Interviewer: What stands out on this target, the At2g29880-like C-terminal domain-containing protein from Pentapetalae?

Designer: A phenylalanine on a helix, between a polar loop and a methionine-glutamine pair. All structures and binding outcomes here are computed, not measured.

Interviewer: The target sequence is: MNQNGVSKGSSSSIENTYESRIIQSLDKISTSFERLYNLLEKRERERQYTVWDAIKEIPNLDQGTRFTALDMIDTKTKKDAFLKMSPEERLNWIFYKMQGV

The starting nanobody is: QVQLVESGGGLVQAGGSLKVSCAASGRTSNIPDSAWFRQAPGKEREFVSGIKKSGSTNYADSVKGRFTISRDNTKNTVSLQMDSLKPEDTAVYYCAATLVSFNDGTEPSYYQYWGQGTQVTVSS

Backbone model:
């Protein structure tokens, strides 16, 4: 049976207070789980747009050049930077990296 | 870096032939895509012919069947044999190269390296 220090003379009142505390705890856990789930889902959506997607959007590039660019973007830092670039900046970056040295 | 130097320009009579050459030098392990562009006085620079790393060639319609592009990888040269020359072919001819390959390589903005140009003059 639930206990409630506020209303000792009523088992219905004790039960409601005890059950209310359990329900509030479950709601907090559920809310925290929903926040975590939404965060993980947001990260997955952001991960779905890849470096390869960005390279494909550059028009008229030869397929061999696209693969070479992909190989040069080989660290998380480079991937994150490349994805933050505008399409013009991405092409300029490829020109810079492929200057022959 | 890649440096390009053209040679072989000059004066020739209509119907004649001329060969221009482009010597490439510099530090690279990759064979570049190369092209010839030309610019007549008062006109924009236009694509003439290109040769990709693969050896695949391309020609502007105005020169197709008359001009032949070739590459000698041993000498790092790209040449343009120009036959059946017309007065309209009079221009400064520029050699261009790029390590960034495009499917359609006809735009000047696609090329990273340029020579200084060689004058070709075709008299009537």
């Amino acid at each position: 049976m639930n206990q409630n220090g506020v209303s000792k003379g009523s088992s219905s009142s004790i039960e409601n207070t005890y059950e209310s505390r359990i329900i509030q705890s479950l709601d907090k856990i559920s809310t925290s789980f929903e926040r975590l789930y939404n965060l993980l889902e947001k990260r997955e959506r952001e991960r779905q747009y890849t470096v390869w997607d960005a390279i494909k959007e550059i028009p008229n590039l030869d397929q061999g050049t696209r693969f070479t660019a992909l190989d040069m973007i080989d660290t998380k830092t480079k991937k994150d930077a490349f994805l933050k670039m505008s399409p013009e900046e991405r092409l300029n970056w490829i020109f810079y990296k492929m200057q022959g040295v | 870096q890649v440096q390009l130097v053209e040679s072989g320009g000059g004066l020739v009579q209509a119907g004649g032939s001329l060969k221009v050459s482009c010597a490439a030098s510099g530090r690279t392990s990759n064979i570049p895509d190369s092209a010839w562009f030309r610019q007549a006085p008062g006109k924009e620079r236009e694509f003439v012919s290109g040769i990709k790393k693969s050896g695949s060639t391309n020609y502007a319609d105005s020169v197709k069947g008359r001009f032949t592009i070739s590459r000698d990888n041993t000498k790092n040269t790209v040449s343009l044999q120009m036959d059946s020359l017309k007065p309209e072919d009079t221009a400064v001819y520029y050699c261009a190269a790029t390590l960034v390959s495009f499917n359609d390589g006809t735009e000047p903005s696609y090329y990273q390296y340029w020579g200084q140009g060689t004058q070709v003059t075709v008299s009537s």

How do they meet, numbering each chain sequentially?

Designer: Through the binder's CDR3, where all the swaps lie. Its V100, F102 and Q112 rest against that phenylalanine, target F95. Binder residues 101, 103 and 104 hydrogen-bond along target loop N60 to D62, while binder L99 meets target M98 and Q99.

Interviewer: What would you expect from the first step, L99M/Q112Y?

Designer: Stronger binding, probably, and this becomes the working design. Binder Y112 trades glutamine's hydrogen bonds for packing across target F95, Y96 and Q99, a surface that plausibly suits a ring. Binder M99 keeps leucine's contacts and adds a backbone bond to target Q99, which binder T98 now also bonds. Either swap could be responsible.

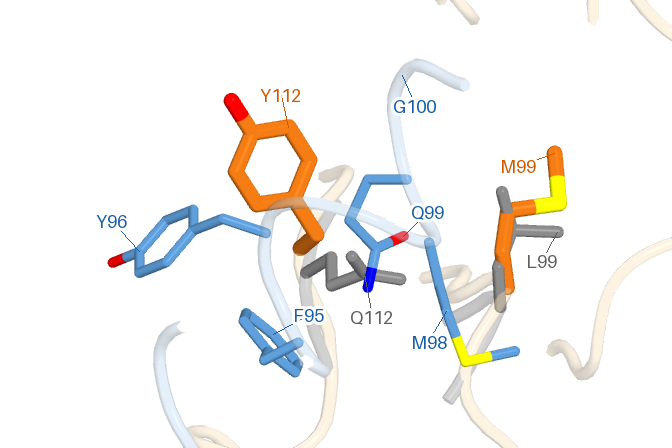
Q112Y and L99M near target F95, Y96, M98 and Q99, with old side chains gray, new ones orange and target residues blue. Dashes in these pictures mark polar contacts in a single prediction; only those that persist from model to model count as bonds in the text.

Interviewer: Does T98V/S101G gain or lose affinity?

Designer: It loses a great deal of predicted affinity, with no reliable pose. Valine lacks the hydroxyl that binder T98 offers target Q99, and glycine removes the side chain resting on target D62. Their effects can't be separated here.

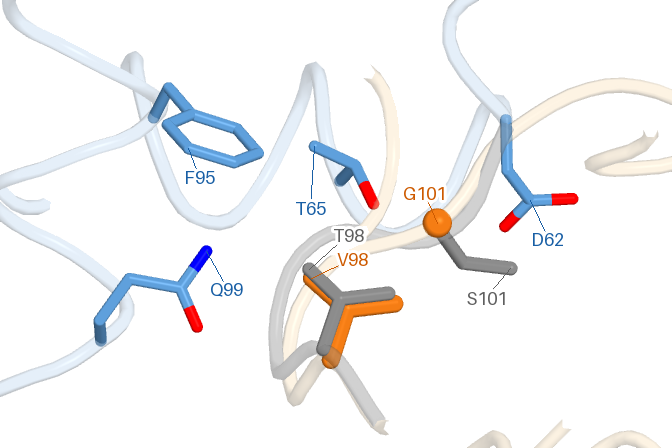
T98V/S101G laid onto the earlier pose, near target D62, T65, F95 and Q99.

Interviewer: Does D104G/Y113I leave binding unchanged?

Designer: No, predicted binding drops sharply and the placement becomes uncertain. Isoleucine cannot replace binder Y113's hydrogen bond to the backbone of target Q99. Binder D104 bonds target N60 through its backbone, which glycine might loosen.

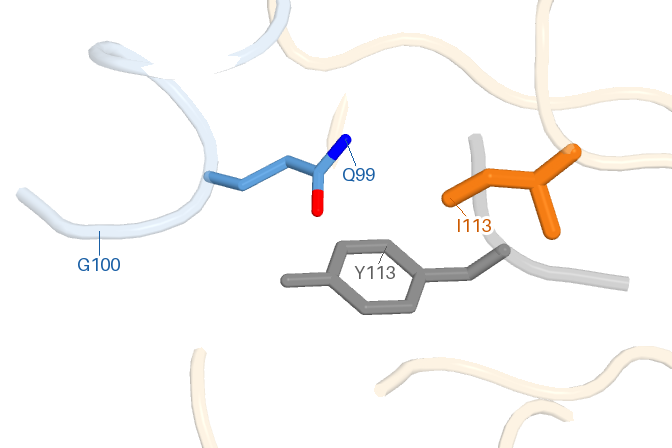
Y113I beside target Q99 and G100.

Interviewer: Is F102E/Y110I favourable or unfavourable?

Designer: Strongly unfavourable in the prediction, with no dependable pose. Binder F102 lies against target N60, L61, L91 and F95, a mostly greasy patch where burying a charge is probably costly. Isoleucine also forfeits binder Y110's hydrogen bond to target N60.

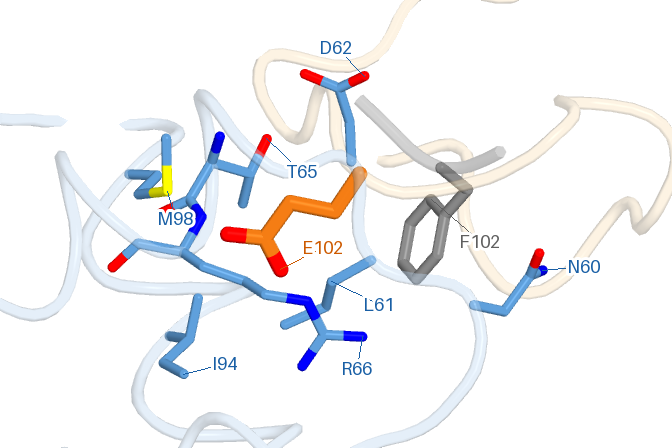
F102E laid onto the earlier pose, near target N60, L61, I94 and M98.

Interviewer: N103S/Y113G: better binder, worse or equivalent?

Designer: A much worse predicted binder. Serine keeps the backbone pairing with target N60 but loses asparagine's bond to the backbone of target L61. Glycine gives up tyrosine's hold on target Q99, and binder D104 lets go of target N60. Both ends of the interface seem to loosen.

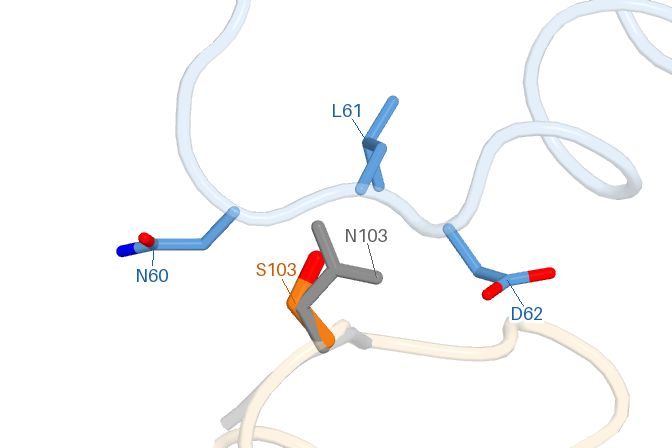
N103S beside target N60, L61 and D62.

Interviewer: What should we expect of M99D/Y112Q?

Designer: Weaker binding, likely. Binder Q112 bonds the backbone of target F95 but lacks tyrosine's reach to target Y96 and Q99. Binder D99 finds the backbone of target G100, yet both it and binder T98 lose their bonds to target Q99. The new polar contacts apparently don't compensate.

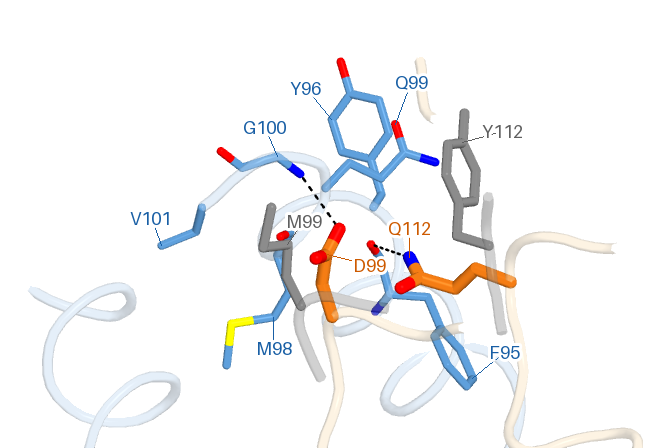
M99D/Y112Q near target F95, Y96, M98, Q99 and G100.

Interviewer: Does S101R/Y112I gain affinity or lose it?

Designer: Predicted affinity falls steeply, and no convincing pose emerges. Arginine might seem a partner for target D62, but binder S101's backbone already bonds target D62 and T65, perhaps leaving little room. Isoleucine also removes the binder's ring from target F95 and Y96.

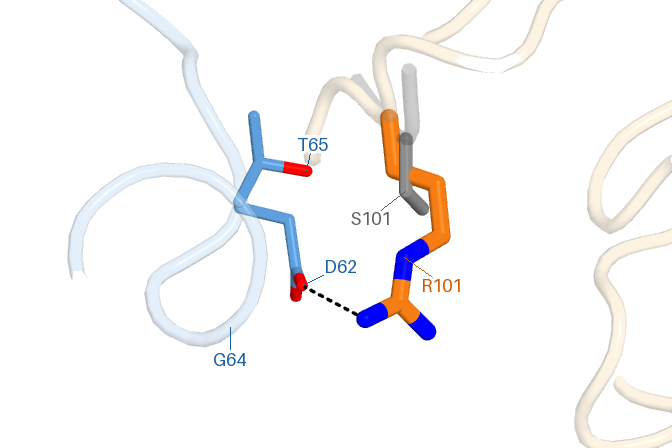
S101R beside target D62, G64 and T65.

Interviewer: Is binding unchanged with Y110G/Y112A?

Designer: No, it is predicted to be far weaker, without a trustworthy pose. The tyrosine bonding target N60 and the one covering target F95, Y96 and Q99 both go, probably leaving too little to fill the interface.

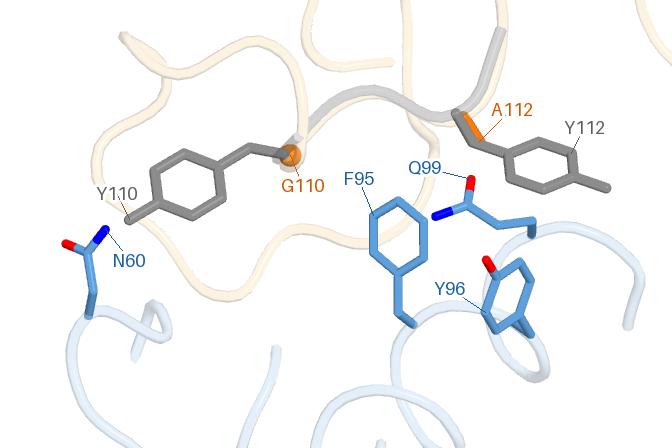
Y110G/Y112A laid onto the earlier pose, near target N60, F95, Y96 and Q99.

Interviewer: Is T98H/S109Y favourable?

Designer: It is predicted to be very unfavourable, and the pose is uncertain. Histidine may not reproduce binder T98's bond to target Q99. Binder S109 only grazes target F95, so its contacts explain little, though tyrosine could crowd that spot.

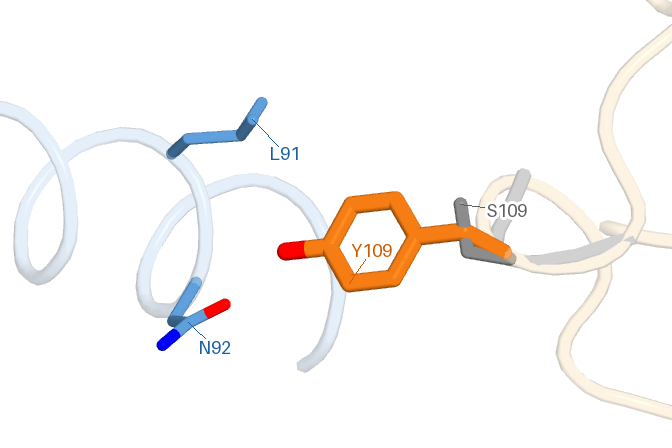
S109Y laid onto the earlier pose, near target L91 and N92.

Interviewer: How does S101G/Y110L compare: better, worse or equivalent?

Designer: A far better predicted binder, and the new working design, retaining M99 and Y112. Binder G101 keeps the backbone bonds to target D62 and T65, while binder L110 drops tyrosine's bond to target N60 and makes only glancing contact. Binder N103 gains a bond to target N60 and packs on target D62, and binder Y112 reaches target V101.

Smaller side chains may let the loop settle differently, though neither swap is isolated. Glycine's tolerance here suggests T98V was the earlier problem.

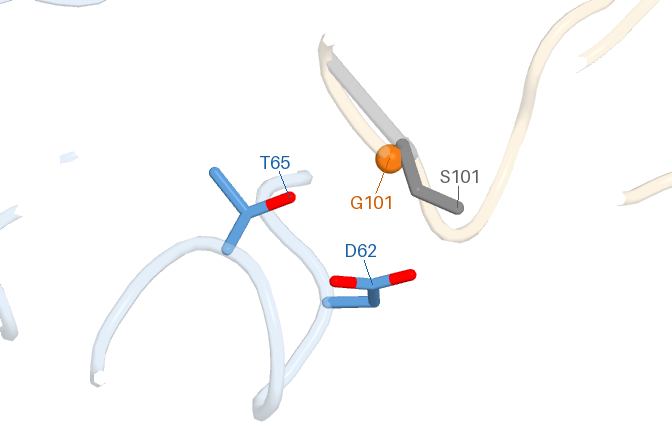
S101G beside target D62 and T65.

Interviewer: What would you expect from V100F/F102H?

Designer: Much weaker binding, probably, with no reliable placement. Binder V100 fits against target F95 and M98, where phenylalanine may be too bulky. Histidine keeps a ring at binder 102, but a more polar one, presumably less suited to target L61 and F95.

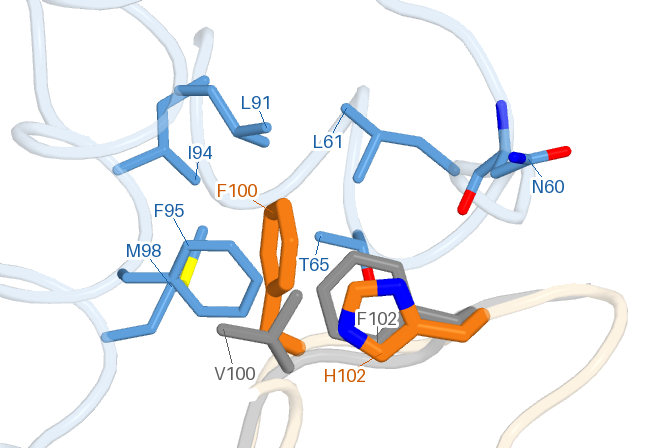
V100F/F102H near target N60, L61, I94, F95 and M98.

Interviewer: Does M99N/N103F gain or lose affinity?

Designer: It loses heavily in the prediction. Binder F103 packs along the target loop but cannot make asparagine's bond to the backbone of target L61. Binder N99 exchanges packing on target M98 for a bond to its backbone. Each may put the wrong chemistry in its place.

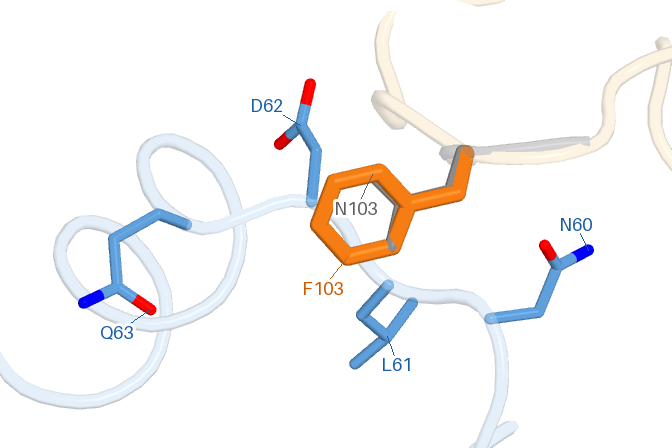
N103F beside target N60, L61, D62 and Q63.

Interviewer: Does N103M/Y112L leave binding as it is?

Designer: No, predicted binding goes down. Methionine keeps the backbone bonds to target N60 but also misses target L61. Leucine still covers target F95 and Q99, but not target Y96 or V101, suggesting that greasiness alone doesn't replace tyrosine's reach.

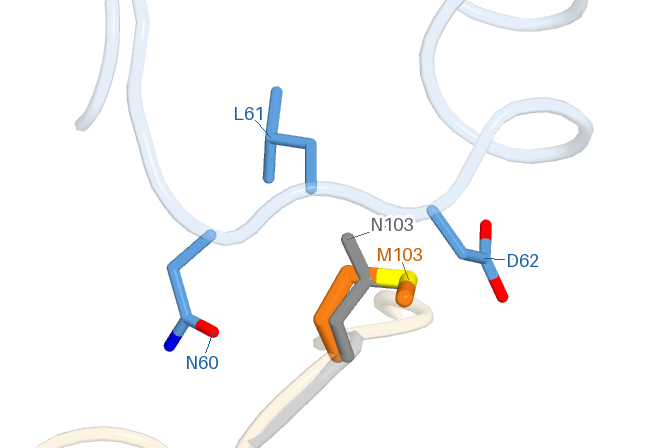
N103M beside target N60, L61 and D62.

Interviewer: Is T98I/Y112V favourable or unfavourable?

Designer: Highly unfavourable, as modelled. Binder I98 packs on target F95 instead of bonding target Q99, and the short valine misses target Y96 and V101. Binder Y113 also stops packing on target Q99, so the hold on that helix appears to slacken.

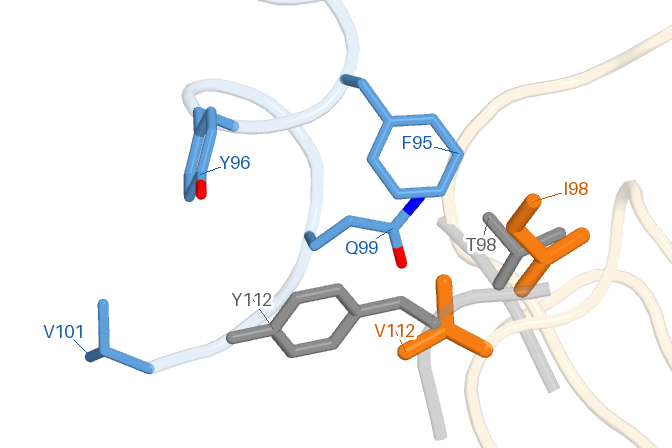
T98I/Y112V near target F95, Y96, Q99 and V101.

Interviewer: And F102D/Y113F: better, worse or equivalent?

Designer: A far worse predicted binder, lacking a credible pose. Aspartate replaces the ring against target L61 and F95 with a charge. Phenylalanine removes the hydroxyl binder Y113 offers the backbone of target Q99. I suspect the charge more, but that is inference.

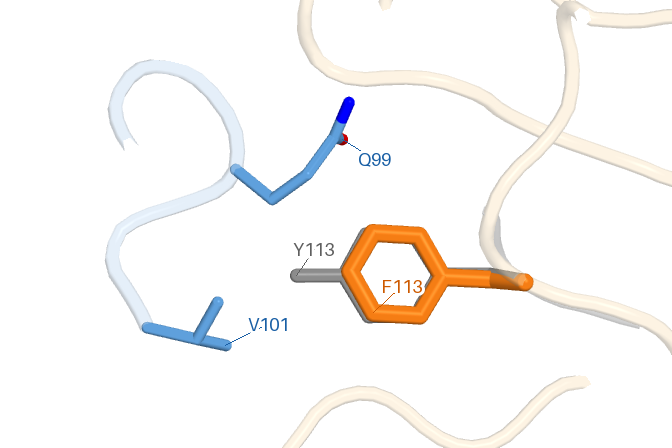
Y113F laid onto the earlier pose, near target Q99 and V101.

Interviewer: What do you expect with N103D/Y112H?

Designer: Much weaker binding, likely. Aspartate cannot donate asparagine's bond to the backbone of target L61, and it may be repelled by target D62. Histidine bonds target Q99 but leaves target F95, Y96 and V101, while binder T98 and M99 lose their bonds to target Q99.

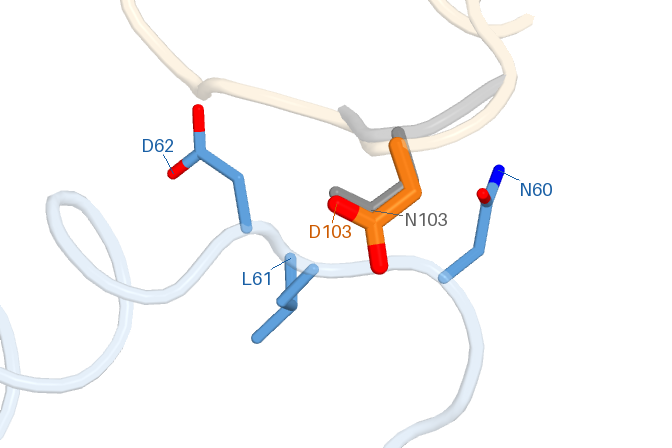
N103D beside target N60, L61 and D62.

Interviewer: Which design comes out best overall?

Designer: The one carrying L99M/S101G/Y110L/Q112Y, predicted to bind far better than the start, with a confidently modelled interface.

Its sequence is: QVQLVESGGGLVQAGGSLKVSCAASGRTSNIPDSAWFRQAPGKEREFVSGIKKSGSTNYADSVKGRFTISRDNTKNTVSLQMDSLKPEDTAVYYCAATMVGFNDGTEPSLYYYWGQGTQVTVSS

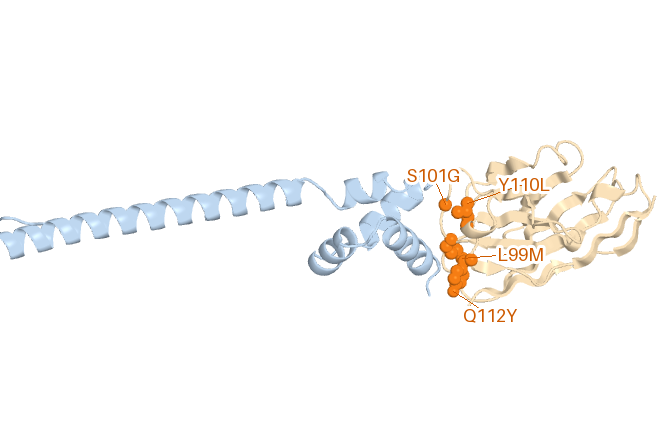
The final complex, target pale blue and binder pale orange, with side chains that differ from the start as orange spheres.

Interviewer: So what does this target want from a binder?

Designer: The predictions favor hydrophobic cover around target F95: binder V100, F102 and a broad Y112, with M99 against target M98. They favor hydrogen bonds on either side, from binder T98 and Y113 to target Q99, and from binder G101, N103 and D104 to the target loop and T65. Glycine at binder 101 pairs well with leucine at 110.

Because the swaps come in pairs, individual preferences remain tentative. Still, the predictions argue against charge at binder 102, bulk at 100 or 101, smaller side chains at 112, and giving up the hydrogen-bonding side chains at 98, 103 and 113.